# Mutating a minibinder against YceD

The target was YceD, the large ribosomal RNA subunit accumulation protein of Gammaproteobacteria. Its modelled binding site spanned helices, strands and loops, mixing hydrophobic side chains with acidic and basic ones.

Target sequence: MSDSLPTYVNPWLLLRRHETINTTLPLSAMPHLLASQNRQTGEAKVSVSVVTREDGQTVLRGKASAELELECQRCLTPLVETFEADFELVIVKREHQLERLDEADDGIVVEEQLELAPLIEQELILALPMIAKHAHCQAQYQNSDSGEGESQQPFANLKNLLN

The starting design was an 84-residue minibinder with two helices.

Starting sequence: GKSEKEEAEEAWKPAIKPFLQLKKSFYKFERRLEERAKGDPEAARIIEKMTEKEFKLLDKIMKLIFRKALRKALRLMQKAKKKQ

Modelled complex:
Amino acid sequence: MSDSLPTYVNPWLLLRRHETINTTLPLSAMPHLLASQNRQTGEAKVSVSVVTREDGQTVLRGKASAELELECQRCLTPLVETFEADFELVIVKREHQLERLDEADDGIVVEEQLELAPLIEQELILALPMIAKHAHCQAQYQNSDSGEGESQQPFANLKNLLN
Amino acid sequence: GKSEKEEAEEAWKPAIKPFLQLKKSFYKFERRLEERAKGDPEAARIIEKMTEKEFKLLDKIMKLIFRKALRKALRLMQKAKKKQ
Repeated sequence: MSDSLPTYVNPWLLLRRHETINTTLPLSAMPHLLASQNRQTGEAKVSVSVVTREDGQTVLRGKASAELELECQRCLTPLVETFEADFELVIVKREHQLERLDEADDGIVVEEQLELAPLIEQELILALPMIAKHAHCQAQYQNSDSGEGESQQPFANLKNLLN
Repeated sequence: GKSEKEEAEEAWKPAIKPFLQLKKSFYKFERRLEERAKGDPEAARIIEKMTEKEFKLLDKIMKLIFRKALRKALRLMQKAKKKQ
């Protein structure tokens, strides 16, 4: 299924015309994000602009947000929240220019057009916390108030379901 | 030849797979710490607080590392599309 039309932008044109792109991208265009959390439908809201930074570098500034679902590590129930990415990338036209960037700069090569979905997908994956927990919830550890050895059959039901 | 989707997937695997594996390891480690508190809410809270600062630092460091790897994967994907 390759006849979907991806969203491309020309960041050099955005710079020249002082434009900001505000758009949405379907999560279905982000297969690695779909694999990284449980939300499979919906859209990401995306804002992108390009400016010249004080040091003379051309930078793409972007914001992306999406409602995503993780499993809370403390209570083991769904954590559904809007996650936001806010990012800045130095853009260059040739790869050798990328090699010369300051160590602190995050950069990409864009000759004419940039496909948005792969970039936005990376930023949303990076916005997901490594350990996901609700702000306020209680741990769900089954032997916390019970007899200490006798309730330790966590996989007994799994044996009955497999095979 | 390979499709653009297949080549992009091969570029993503070396970056994303270690990231997901490390998340799973941190999850297991934190669960073991809380289980050792054995229903003592004060001990569990103390352990969680002690590890929260360290996990936040590790999260920041890991995201910096994986950001660079993901950018490399993006460039490889772009090159694969031009090669076709």

Each trial mutated the baseline, meaning the best design so far, and was compared with it. All structures and outcomes here are computed predictions, untested by experiment.

## Trial 1: F to Y at position 19, E to F at position 30

Predicted binding was far stronger, and both mutations entered the baseline. Binder F19 had only grazed target M130, whereas Y19 rested against target I125. Binder position 30 traded a salt bridge with target K133 for packing against target Q73 and I131. Better burial of nonpolar surface plausibly helped, though neither mutation was tested alone.

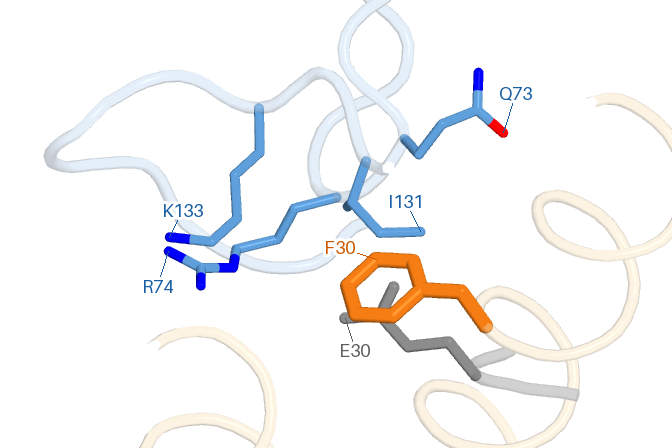
E to F at position 30, with the old side chain gray, the new one orange, and target Q73, R74, I131 and K133 blue. In every panel, a dashed line is a polar contact in that particular model; the text counts only contacts that most of the models share.

## Trial 2: R to Q at position 32, L to V at position 74

The modelled interaction got much weaker, so the pair was discarded. Binder position 32 had no stable contact before or after. Binder L74 had touched target P118 and L119, but the shorter valine reached only P118. Valine also favors helices less than leucine, making it the likelier cause.

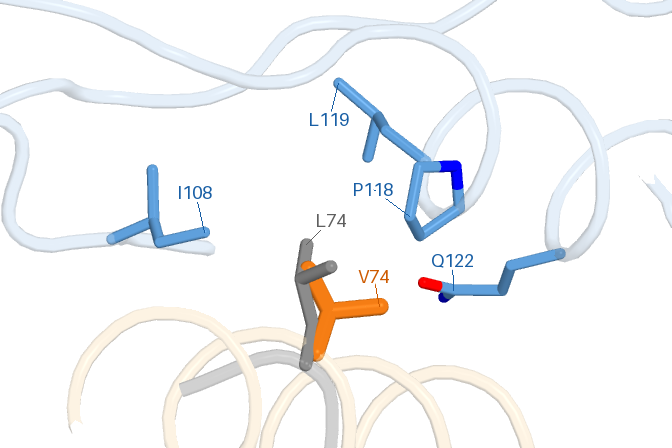
L to V at position 74, near target I108, P118, L119 and Q122.

## Trial 3: K to L at position 23, R to L at position 32

These mutations were predicted to be neutral, and the baseline stood. The binder shifted, and its position 23 exchanged a hydrogen bond to the target P129 backbone for hydrophobic contact with target L128 and M130, perhaps an even trade. Binder L32 found no partner.

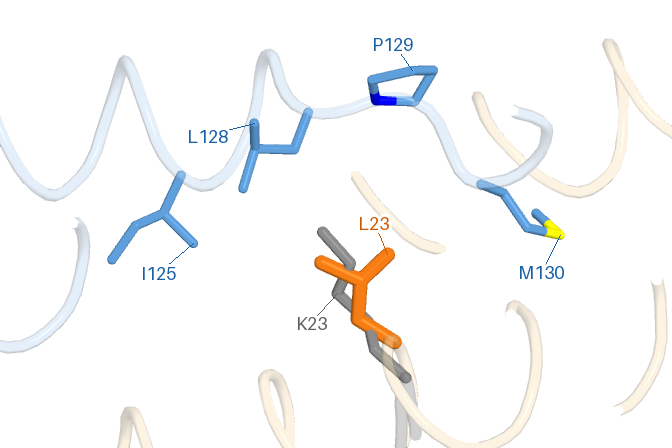
K to L at position 23, beside target I125, L128, P129 and M130.

## Trial 4: R to L at position 32, M to R at position 77

Predicted binding hardly changed, and neither mutation was kept. Binder R77 preserved methionine's contact with target P118 and added a salt bridge to target E115, while binder position 32 stayed unengaged. The cost of pulling charges away from water may have offset the new attraction.

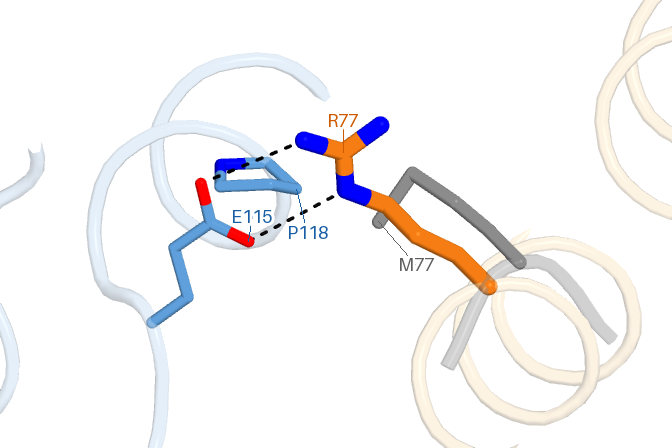
M to R at position 77, with target E115 and P118.

## Trial 5: R to L at position 32, E to I at position 48

This pair was predicted to diminish binding sharply and was rejected. Binder E48 had formed salt bridges with target R74 and K133, while isoleucine made no lasting contact. Because binder L32 had already appeared in two neutral trials, losing the acid was the probable cause.

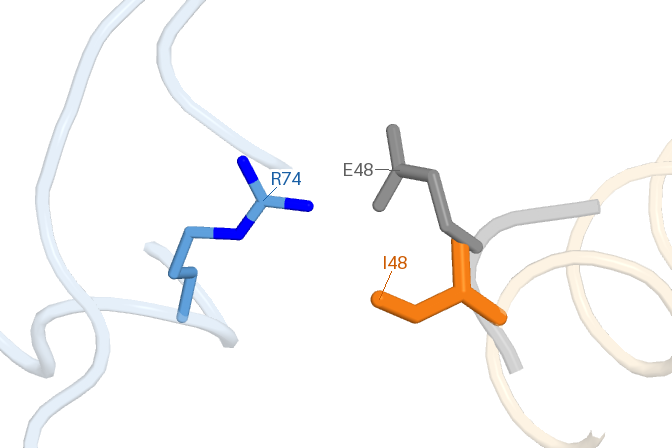
E to I at position 48 near target R74, with the old binder overlaid on the new pose.

## Trial 6: K to L at position 23, Y to L at position 27

The variant tied with the baseline by the score and was set aside. Binder L23 lost lysine's hydrogen bond but met target M130 and L158, and binder position 27 moved from target Q73 to P154. The shifted binder also lost packing against target E121 and I125, possibly cancelling any gain.

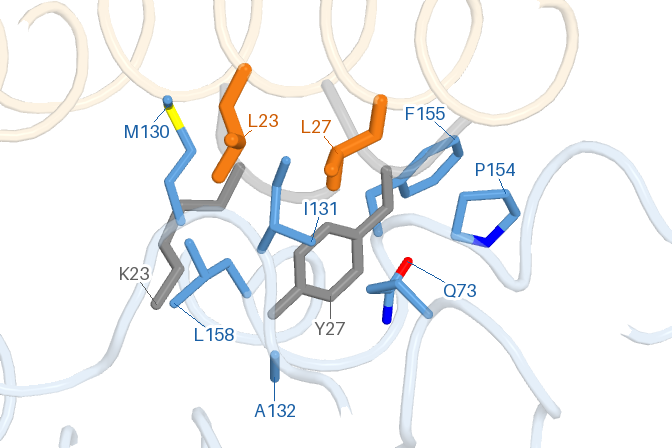
Y to L at position 27 and K to L at position 23, among target Q73, M130, P154 and L158.

## Trial 7: K to R at position 68, K to L at position 79

Predicted binding was weaker, and the baseline remained. Binder position 68 merely brushed target E103 with either side chain, but binder L79 could not keep lysine's salt bridge to target E95. The binder also moved and lost contacts with target I131 and K133, so the cost may have been spread across the interface.

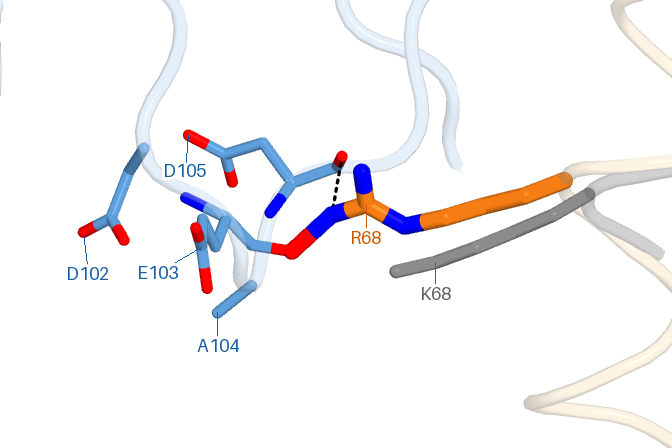
K to R at position 68, alongside target D102, E103, A104 and D105.

## Trial 8: R to L at position 31, E to N at position 48

The combination was predicted to be strongly deleterious and was dropped. Binder R31 had hydrogen-bonded to the backbone of target Q73 and Q140 and leaned on target L76; leucine did none of this. Binder N48 offered a hydrogen bond to target K133 in place of glutamate's salt bridges. Either loss could have mattered.

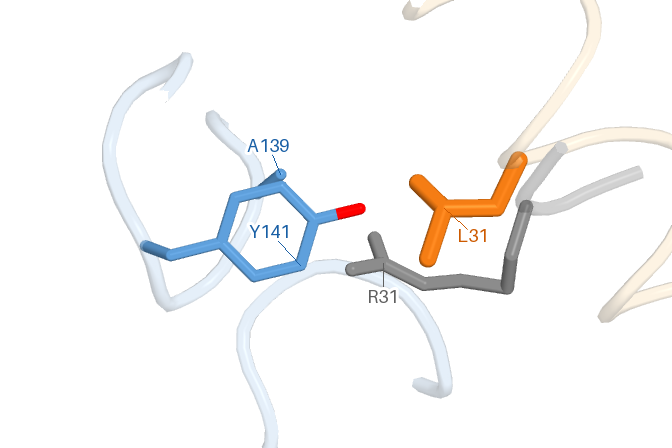
R to L at position 31 near target A139 and Y141, with the old binder overlaid on the new pose.

## Trial 9: R to M at position 32, D to E at position 59

The modelled interaction held steady, and the baseline was retained. Binder M32 only skimmed target L161. The longer binder E59 kept aspartate's contact with target M130, hydrogen-bonded to its backbone and reached target P129, yet these additions brought no clear advantage.

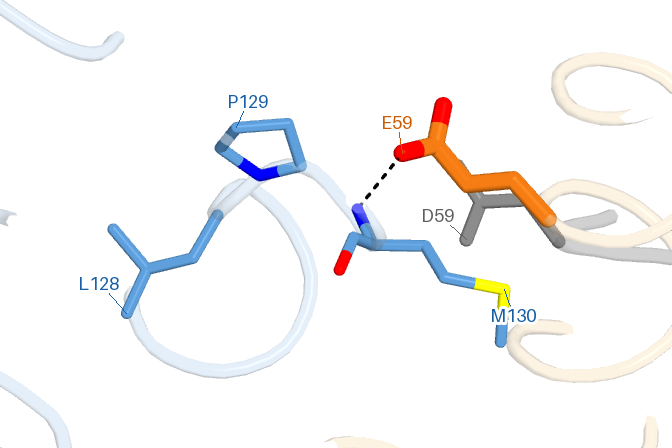
D to E at position 59, beside target L128, P129 and M130.

## Trial 10: L to Y at position 20, E to M at position 35

The predicted effect was neutral, so neither mutation advanced. In a shifted pose, binder Y20 hydrogen-bonded to target S36 and the H32 backbone, where leucine had made little contact. Binder M35 still lay against target Y141 but lacked glutamate's bond to the target Q142 backbone. Gain and loss may have balanced.

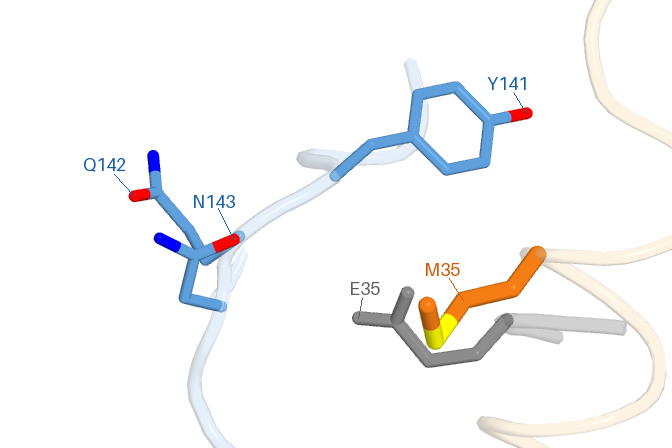
E to M at position 35, with target Y141, Q142 and N143.

## Trial 11: F to Y at position 30, R to W at position 32

Predicted binding stayed about the same, leaving the baseline in place. Binder Y30 met target Q73 and I131 as phenylalanine had, suggesting that the ring mattered and the hydroxyl added little. Even bulky tryptophan gave binder position 32 no stable contact.

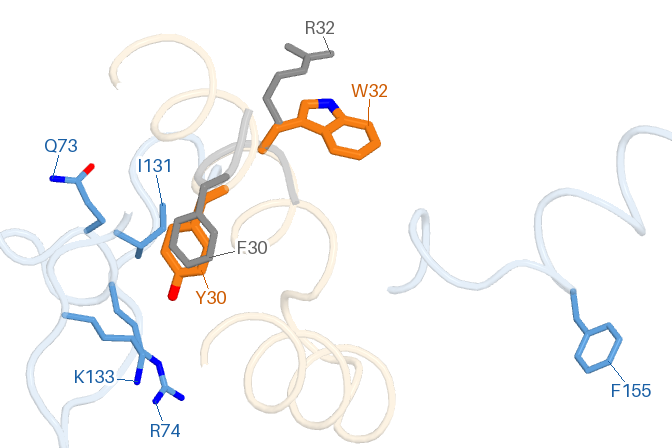
F to Y at position 30 and R to W at position 32, with target Q73, R74, I131, K133 and F155.

## Trial 12: E to Y at position 52, R to H at position 75

This variant was inferior by the score and was discarded. Binder Y52 lost glutamate's faint contact with target K133, and neighboring binder T51 also left that lysine. Binder H75 stayed against target V109 but replaced a salt bridge to target E95 with a hydrogen bond. The contacts did not single out a cause.

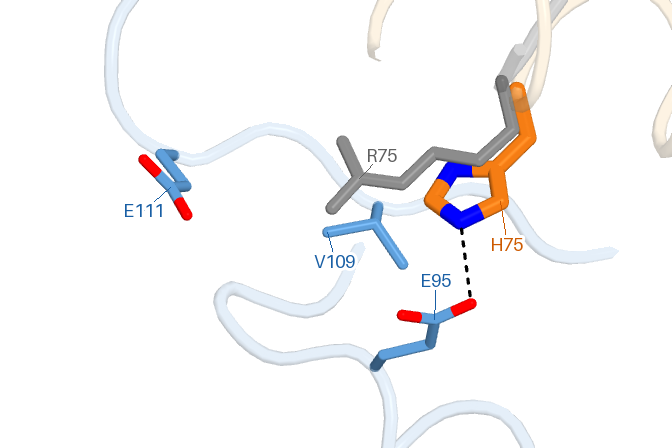
R to H at position 75, near target E95, V109 and E111.

## Trial 13: Y to N at position 27, M to I at position 62

These mutations were predicted to boost binding, and both joined the baseline. Binder N27 kept tyrosine's contact with target Q73 and added a hydrogen bond to the target M130 backbone. Binder I62 touched that methionine as M62 had, and with a shift in pose, so did binder Y19. A compact amide may have suited this loop's backbone, but the gain belonged to the pair.

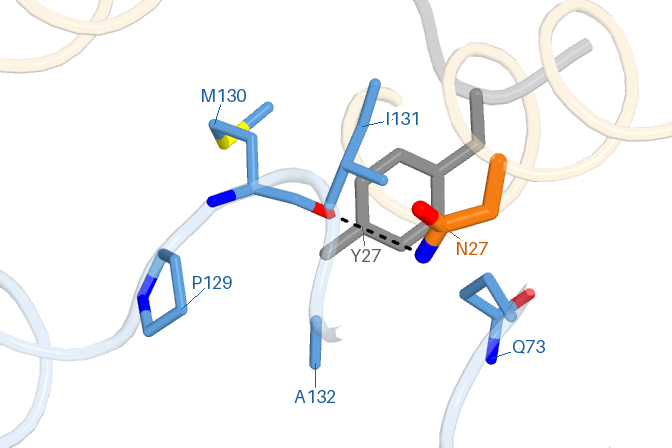
Y to N at position 27, among target Q73, P129, M130, I131 and A132.

## Trial 14: L to V at position 33, E to K at position 48

The modelled interaction got weaker, and the pair was rejected. Binder position 33 had no stable target contact either way. Binder K48 forfeited the salt bridges to target R74 and K133, again suggesting that this basic patch favored an acidic partner.

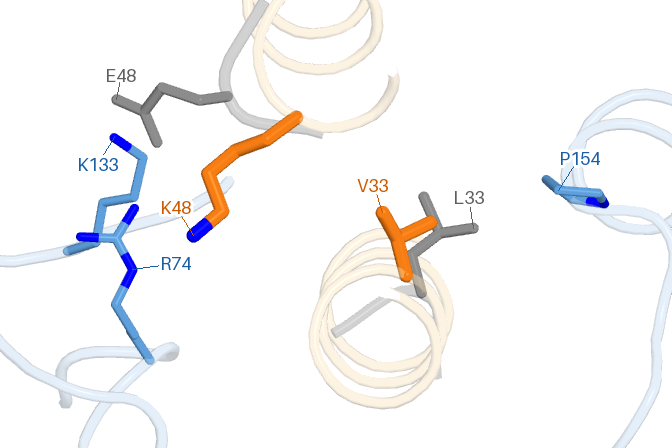
E to K at position 48 and L to V at position 33, with target R74, K133 and P154.

## Trial 15: K to R at position 23, R to Q at position 75

Predicted binding was similar, so the baseline stayed. In the repositioned binder, R23 kept contact with target M130 and reached target S36 and L128. Binder Q75 gave up salt bridges to target E95 and E111 but gained contact with target I108 and a hydrogen bond to the V109 backbone. Those bridges therefore seemed replaceable.

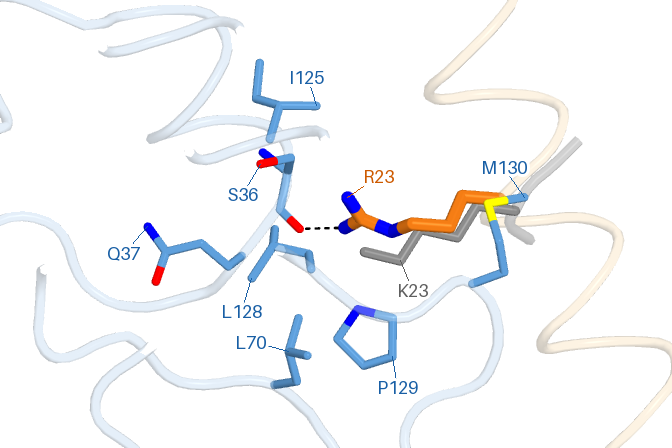
K to R at position 23, near target S36, L128 and M130.

## Trial 16: W to M at position 12, L to I at position 22

The pair was predicted to be neutral and was not adopted. Binder M12 retained tryptophan's contacts with target H32 and Q122 but lost E121 and I125, while binder position 22 remained marginal. The pose shifted, and the contacts did not explain why the losses cost so little.

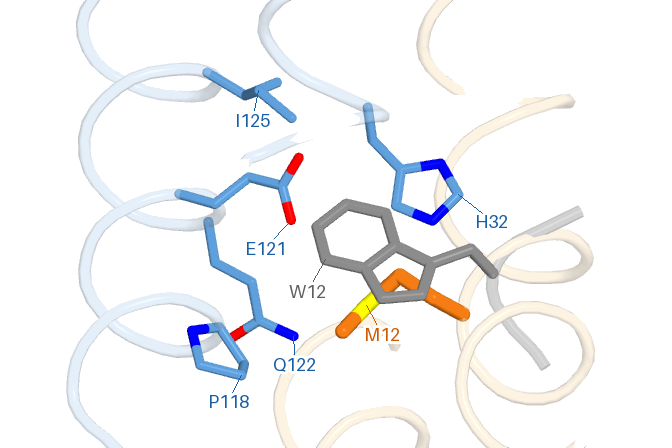
W to M at position 12, beside target H32, E121, Q122 and I125.

## Trial 17: W to M at position 12, R to K at position 36

The modelled interaction was essentially unchanged, and the baseline held. Binder M12 again kept only target H32 and Q122 as partners, and binder position 36 had none before or after. The repeat suggested that the large indole ring was dispensable.

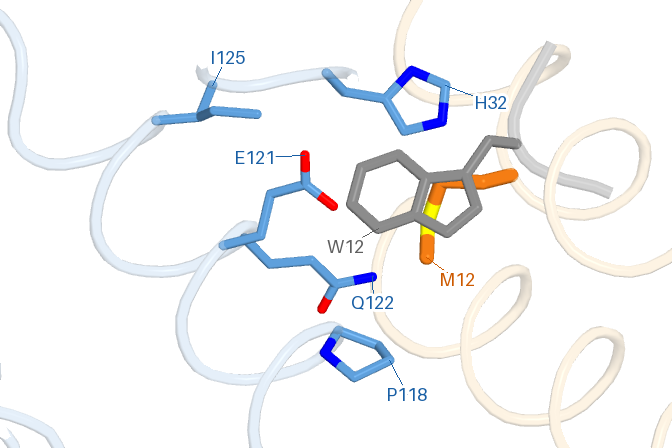
W to M at position 12, with target H32, P118, E121, Q122 and I125.

## Trial 18: M to I at position 50, L to Y at position 70

These mutations were predicted to be deleterious and were dropped. Binder I50 gained contact with target L162. Binder Y70 still lay against target Q122 and L126, but its backbone no longer hydrogen-bonded to Q122. The larger ring may have driven the accompanying shift, which separated binder L74 from target P118 and broke binder D59's hydrogen bond to target M130.

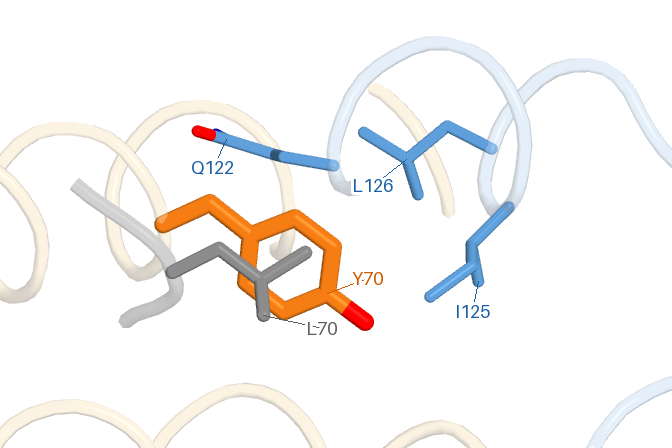
L to Y at position 70, against target Q122, I125 and L126.

## The final design

The best design came from trial 13, with far stronger predicted binding than the start. It carried F to Y at position 19, Y to N at position 27, E to F at position 30 and M to I at position 62.

Final sequence: GKSEKEEAEEAWKPAIKPYLQLKKSFNKFFRRLEERAKGDPEAARIIEKMTEKEFKLLDKIIKLIFRKALRKALRLMQKAKKKQ

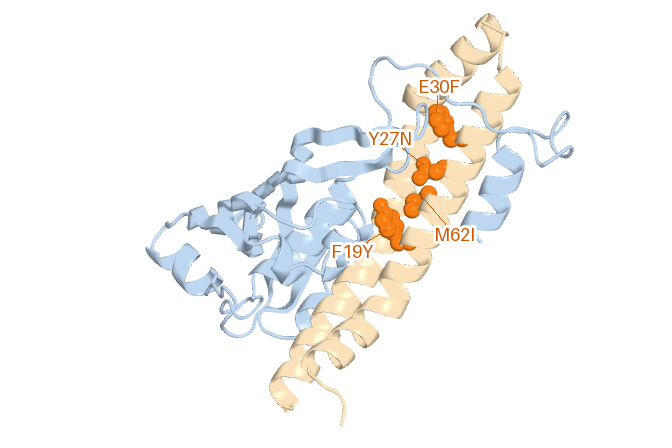
The final complex, with the target pale blue, the binder pale orange and the mutated side chains as orange spheres.

## What YceD wants from a binder

The predictions favored nonpolar coverage of target I125, M130 and I131, supplied by binder Y19, F26, F30, F55 and I62. Either phenylalanine or tyrosine suited binder position 30, and a small amide at position 27 could bond to the target backbone. Along the target helix bearing P118, L119, Q122 and L126, leucines were favored at binder positions 70 and 74.

The most consistent preference was for an acid at binder position 48, facing target R74 and K133: every variant that replaced it fared worse, although each carried a second mutation. Arginine at binder position 31, bonding to the target backbone, also appeared worth keeping. Binder positions 12, 23, 32 and 77 tolerated substitutions without clear gain.

With the caution that mutations came in pairs, the predictions argued against neutralizing or reversing binder E48, replacing binder R31 or K79 with leucine, shortening binder L74 to valine, or enlarging binder L70 to tyrosine.